Side-chain swaps in a nanobody against a Debaryomycetaceae Sm domain-containing protein

Target sequence: MTGLSPESLISAQMHVTITDCRNFDGILTAIDPFGNLLLSETYEISKDKFDDSKVHQRKIGLVSIPRSTIKSIKVDKRTHERIFKS

Starting nanobody (VHH): EVQLQASGGGFVQPGGSLRLSCAASGYTLSNYPIGWFRQAPGKEREFVSAISGGGGTTTYYADSVKGRFTISRDNSKNTVYLQMNSLRAEDTATYYCAPNLFPDIPLIPDDDDYWGQGTQVTVSS

Computed backbone of the complex, before any changes:
């Protein structure tokens, strides 16, 4: 075992933030050879323009997220611990 | 939960140097890529530097710190270091370390305070 493999996240629910500040919640289904993420059952998450405490969700379904647009990835604590604990 | 601890910050004059440390107990850092990130008040957290995992020696730097900062790993101490030289006022920030999926992309738990307190670096004359 020589390092973190992105494939270890297949089937994980994840929250992906991209460069235009859009956010997606979905299930990682595949990673292509260029590192692009294919998410299924995906929702786009945005904040209400007039009330920062409110969020809006739009069901997108299947989406491919270009590797170059990704700013950060969150997974639940259990999934994170599984990846990084020995 | 997995949480890395950054330390070694301080108050320093412009042109000075500091070395930050990133450590975790019960967690072997040498197997995983580790990144340094920083956040100044009122700004978004930004990428600073990263080092590959698995005994790799590949390093990455944000353009703003290239030539001034050096990331390194000491596997015998289970620690990743960030040597910061030629510090400038704009380097003032709270510094954090985290595992990453790709060099500039942190892979973090869904935890409101995952980033913790970090370690403060203040550069002021």
């Amino acid at each position: 075992m020589t390092g973190l493999s992105p494939e270890s996240l297949i089937s994980a629910q994840m929250h992906v933030t991209i460069t235009d500040c859009r956010n997606f919640d979905g299930i990682l289904t595949a990673i292509d050879p260029f590192g692009n993420l294919l998410l299924s059952e995906t929702y786009e998450i945005s904040k209400d323009k007039f009330d920062d405490s409110k969020v809006h969700q739009r069901k997108i379904g299947l989406v491919s997220i270009p590797r170059s647009t990704i700013k950060s990835i969150k997974v639940d604590k259990r999934t994170h611990e599984r990846i990084f604990k020995s | 939960e997995v949480q890395l601890q950054a330390s070694g910050g301080g108050f320093v004059q412009p042109g000075g140097s500091l070395r930050l440390s990133c450590a975790a107990s019960g967690y072997t850092l040498s197997n995983y890529p580790i990144g340094w990130f920083r956040q100044a008040p009122g700004k978004e957290r930004e990428f600073v530097s990263a080092i590959s995992g698995g005994g790799g020696t590949t390093t990455y730097y944000a353009d703003s710190v290239k030539g001034r900062f050096t990331i390194s790993r000491d596997n015998s101490k289970n620690t990743v270091y960030l040597q910061m030289n030629s510090l400038r006022a704009e380097d003032t920030a709270t510094y954090y370390c985290a595992p990453n999926l790709f060099p500039d992309i942190p892979l973090i738990p869904d935890d409101d305070d995952y980033w913790g307190q970090g370690t403060q670096v203040t550069v002021s004359s």

The site combines a target strand, Lys71 to Val75, with helical residues including Pro6, Leu9, Arg67, His80 and Phe84. The binder's CDR3 loop runs along the strand, with CDR1 near the target's Leu4 and Phe84. Numbering is sequential along each chain, not by an antibody scheme. All structures and outcomes here are predictions, and real binding may differ. Each step swaps binder residues in the reference, the best design so far, which changes only when a variant outranks it.

Step 1. Swapping isoleucine 105 to asparagine and proline 109 to tyrosine, both in CDR3, ranks far lower. Ile105 lies against target Arg67, Ile70, Ser72 and Ile73, and Pro109 against target His80, whereas the variant cannot be placed reliably. A polar amide may suit the isoleucines poorly, but losing proline's rigidity could also contribute.

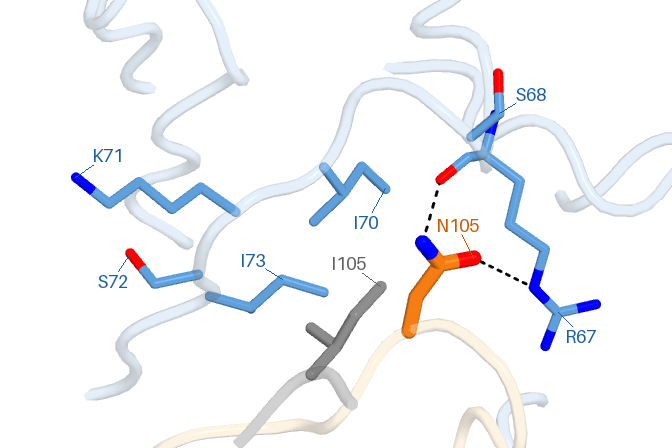
Isoleucine 105 to asparagine near target Arg67, Ile70 and Ile73, with the old side chain gray, the new one orange and target residues blue. In every panel, a dashed line is a polar contact in that particular model; the discussion ignores those that don't recur across predictions.

Step 2. With aspartate 110 to glutamate in CDR3, the modelled interaction gets weaker and the binding position becomes uncertain. Asp110 forms a main-chain hydrogen bond with target Val75. Glutamate keeps the same backbone and charge, so that contact does not explain the decline.

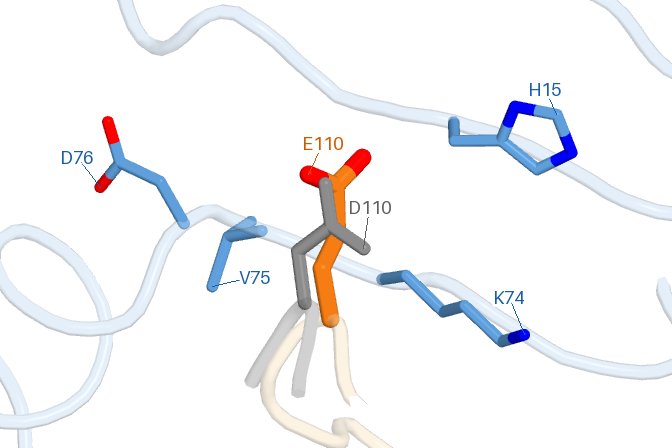
Aspartate 110 to glutamate beside target His15, Lys74, Val75 and Asp76.

Step 3. Isoleucine 105 to phenylalanine with proline 106 to lysine is predicted to bind far worse, and no dependable complex emerges. In the reference, Pro106 rests on target Ser72 and pairs its backbone with target Ile73. An aromatic ring may crowd this stretch, or flexible lysine may loosen it.

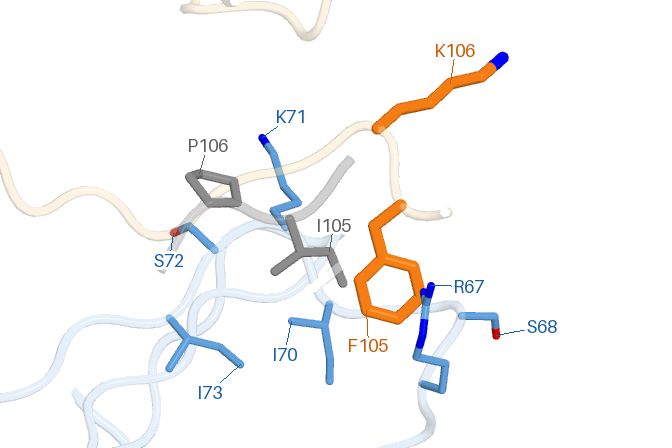
Isoleucine 105 to phenylalanine and proline 106 to lysine, overlaid on the earlier pose near target Arg67 and Ile70 to Ile73.

Step 4. In CDR1, threonine 28 to asparagine, tyrosine 32 to histidine and proline 33 to isoleucine together rank higher. Asn28 grazes target Phe84, where threonine had no lasting contact, and His32 keeps a ring against that residue. Ile33 gives up proline's contact with target Leu4. These contacts do not clearly account for the gain, and all three swaps enter the reference.

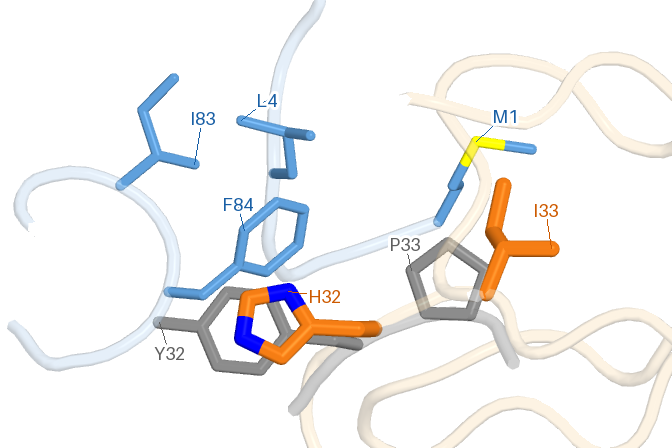
Tyrosine 32 to histidine and proline 33 to isoleucine near target Leu4 and Phe84.

Step 5. Leucine 107 to valine in CDR3 leaves the ranking about level. The shorter side chain keeps target Ile73 and Phe84 but loses Leu9 and Val75, while the backbone still bonds to target His80. Binder His32 gains a hydrogen bond to target Phe84, and binder Glu1 loses its salt bridge to target Lys77. The swap is not kept.

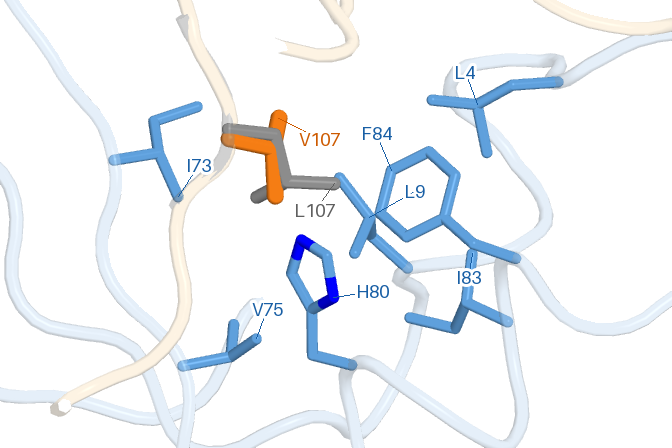
Leucine 107 to valine among target Leu9, Ile73, Val75 and Phe84.

Step 6. When asparagine 100 to alanine accompanies leucine 107 to valine, the modelled interaction gets stronger. Val107 makes the same contacts as in step 5, and Ala100 drops asparagine's marginal contact with target Leu4. Binder Phe102 gains a backbone hydrogen bond to target Arg67. Since valine alone is neutral, alanine or the combination probably matters, perhaps by letting CDR3 settle differently. Both are carried forward.

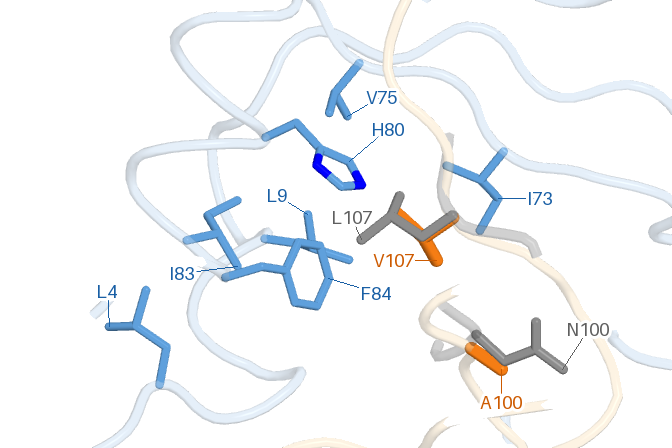
Leucine 107 to valine and asparagine 100 to alanine near target Leu4, Leu9, Ile73 and Phe84.

Step 7. Predicted binding is essentially unchanged by isoleucine 108 to valine. Side-chain contact with target Lys74 disappears, but the backbone hydrogen bonds to target Ile73 and Val75 persist, suggesting that strand pairing is this position's main job. The reference keeps Ile108.

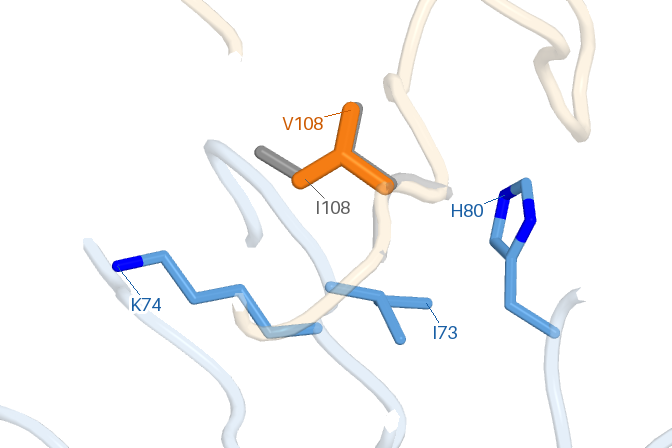
Isoleucine 108 to valine beside target Ile73, Lys74 and His80.

Step 8. Isoleucine 105 to valine is predicted to bind better. Both residues sit against target Ile70, Ser72 and Ile73. Binder Leu101 now also reaches target Ile73, although binder Phe102 loses its bond to target Arg67. A smaller, still nonpolar side chain may let the loop seat more closely. This variant becomes the reference.

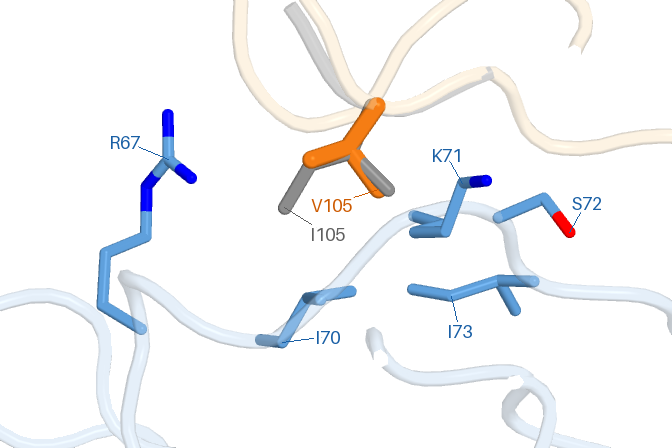
Isoleucine 105 to valine against target Ile70, Ser72 and Ile73.

Step 9. Proline 106 to threonine with isoleucine 108 to aspartate ranks much lower. Thr106 only brushes target Ile73, losing proline's backbone bond there and its contact with target Ser72. Asp108 keeps its backbone pairing but leaves target Lys74, forming no salt bridge despite the opposite charge. Disturbed strand pairing is a plausible cause, though neither swap is isolated.

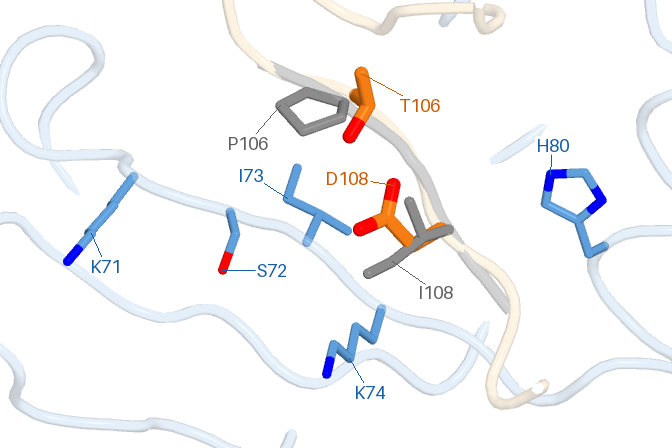
Proline 106 to threonine and isoleucine 108 to aspartate along target Lys71 to Lys74.

Step 10. The modelled interaction weakens with asparagine 28 to serine and valine 107 to phenylalanine. Ser28 loses faint contacts with target Phe84 and Ser86. Phe107 keeps target Leu9 and Ile73, leaves Phe84, and adds packing with Leu4, Val75, His80 and Ile83. Meanwhile binder Tyr27 parts from target His80, and binder Leu101 from target Ile73. The ring may gain its contacts by displacing its neighbours, though serine could contribute.

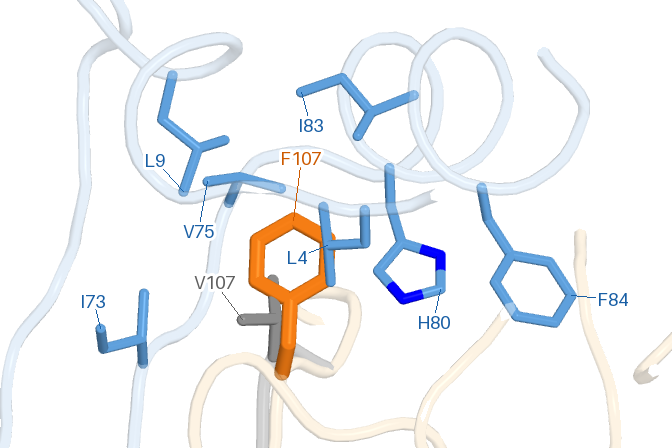
Valine 107 to phenylalanine among target Leu4, Leu9, Ile73, His80 and Ile83.

Step 11. On its own, aspartate 104 to valine in CDR3 is predicted to bind worse. Asp104 forms a salt bridge with target Arg67, whereas valine finds no stable partner. Losing the charge pair is the likely reason.

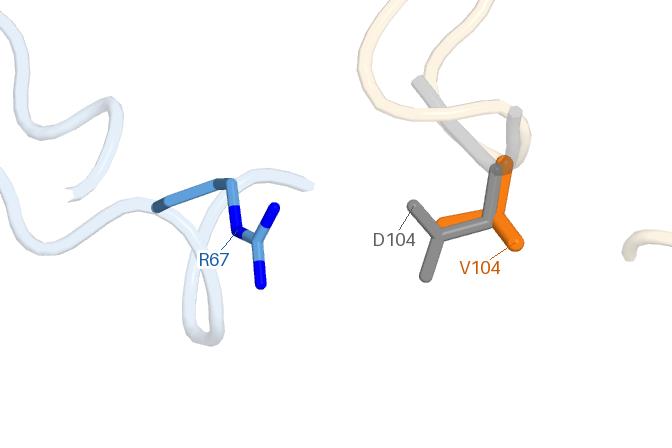
Aspartate 104 to valine near target Arg67.

Step 12. Aspartate 110 to tyrosine lowers the ranking. Tyrosine retains contact with target Lys74, Val75 and Asp76 and adds packing and a hydrogen bond with His15, but loses aspartate's bond to the backbone of target Lys77. Binder Tyr27 again leaves target His80. Together with step 2, this suggests that aspartate's short reach suits the position.

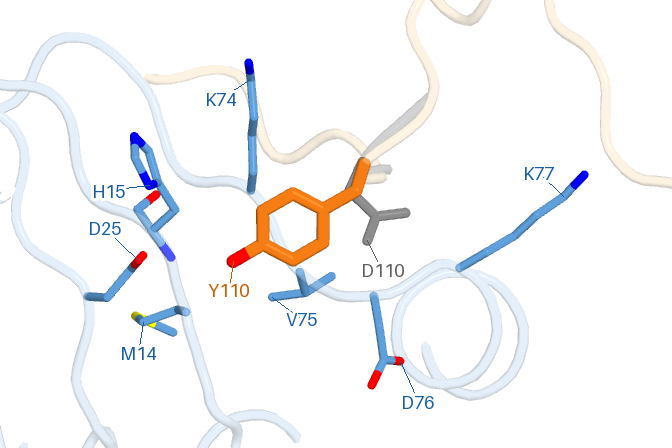
Aspartate 110 to tyrosine near target His15 and Lys74 to Lys77.

Step 13. Proline 99 to serine, leucine 101 to arginine and valine 107 to isoleucine make the modelled interaction far weaker, leaving no trustworthy placement. In the reference, Pro99 and Val107 meet target Phe84, and Leu101 nestles among target Pro6, Leu9, Ile31 and Ile73. Putting a charge in that nonpolar patch is probably costly, but the other swaps may share responsibility.

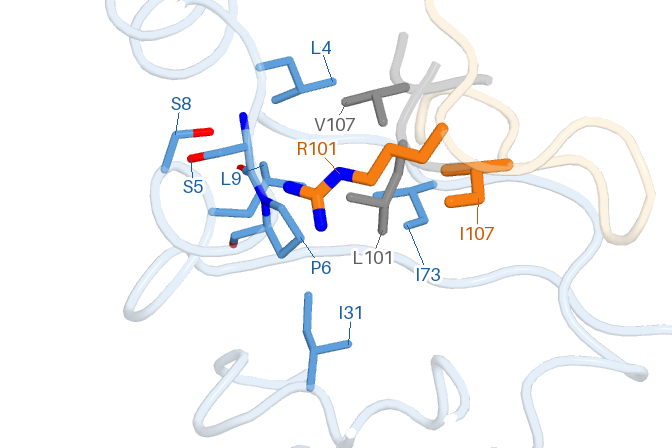
Leucine 101 to arginine and valine 107 to isoleucine, overlaid on the earlier pose near target Pro6, Leu9, Ile31 and Ile73.

Step 14. A steep fall in rank follows proline 99 to glycine with phenylalanine 102 to tyrosine. Pro99 contacts target Phe84 and Phe102 lies against target Gly35 and Arg67, but the variant's position is too uncertain to assign contacts. Glycine may slacken the loop, or the added hydroxyl may fit poorly.

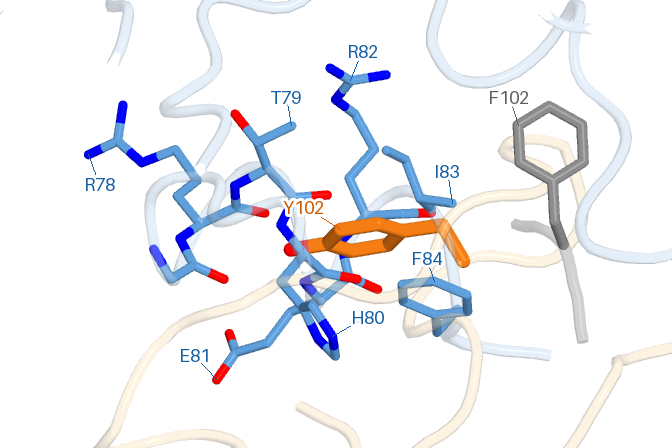
Phenylalanine 102 to tyrosine, overlaid on the earlier pose, with target Lys77 to Phe84.

Step 15. Glycine 53 to methionine in CDR2, phenylalanine 102 to aspartate and aspartate 104 to glutamate are together predicted to bind much worse. Met53 loses a glancing contact with target Met1. Asp102 takes over the salt bridge to target Arg67 but leaves Gly35, while Glu104 merely skims target Lys71. Binder Leu101 also loses target Leu9. The relocated charge pair may not make up for the lost nonpolar packing.

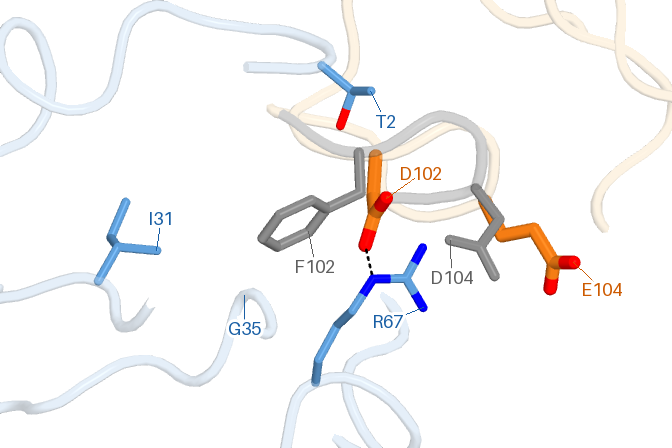
Phenylalanine 102 to aspartate and aspartate 104 to glutamate near target Ile31, Gly35 and Arg67.

Step 16. Asparagine 31 to tyrosine, histidine 32 to tyrosine and leucine 101 to lysine rank far lower, with no reliable binding mode. In the reference, binder Asn31 touches target Gly3 and pairs backbones with target Leu4, while His32 contacts target Leu4 and Phe84. As in step 13, a charge in place of Leu101 is a likely liability, though the CDR1 swaps may contribute.

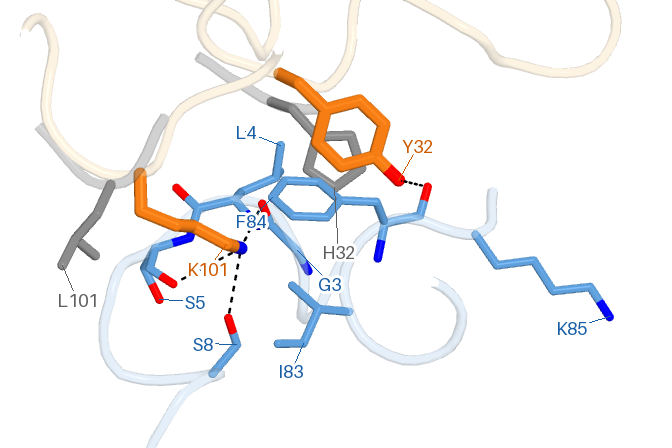
Leucine 101 to lysine and histidine 32 to tyrosine near target Leu4, Ser8 and Phe84.

The best design overall comes from step 8. It carries Asn28, His32, Ile33, Ala100, Val105 and Val107, and ranks far above the start with a confidently predicted interface.

Final sequence: EVQLQASGGGFVQPGGSLRLSCAASGYNLSNHIIGWFRQAPGKEREFVSAISGGGGTTTYYADSVKGRFTISRDNSKNTVYLQMNSLRAEDTATYYCAPALFPDVPVIPDDDDYWGQGTQVTVSS

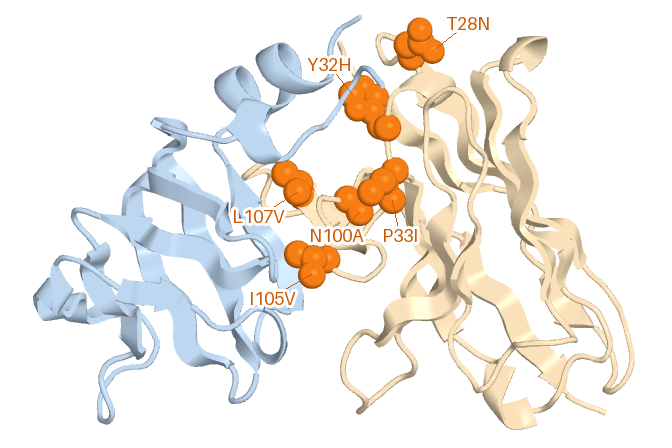
The final complex, with the target pale blue, the binder pale orange and side chains that differ from the start as orange spheres.

Against this target, the predictions favor a CDR3 that pairs its backbone with target Ile73 and Val75 through binder Pro106, Ile108 and Asp110. They favor compact nonpolar side chains along that stretch: valine at 105, leucine or valine at 107, and isoleucine or valine at 108. Aspartate is preferred at 104, facing target Arg67, and at 110, beside the backbone of target Lys77. Evidence from combined swaps also supports Leu101 in the nonpolar patch around target Leu9, Phe102 against target Gly35 and Arg67, a small residue at 100, and Pro99 and His32 against target Phe84.

The predictions argue against removing the charge at 104 or enlarging 110. Less certainly, because these swaps come in groups, they disfavor charge at 101, aromatic bulk at 105 or 107, and replacing the CDR3 prolines.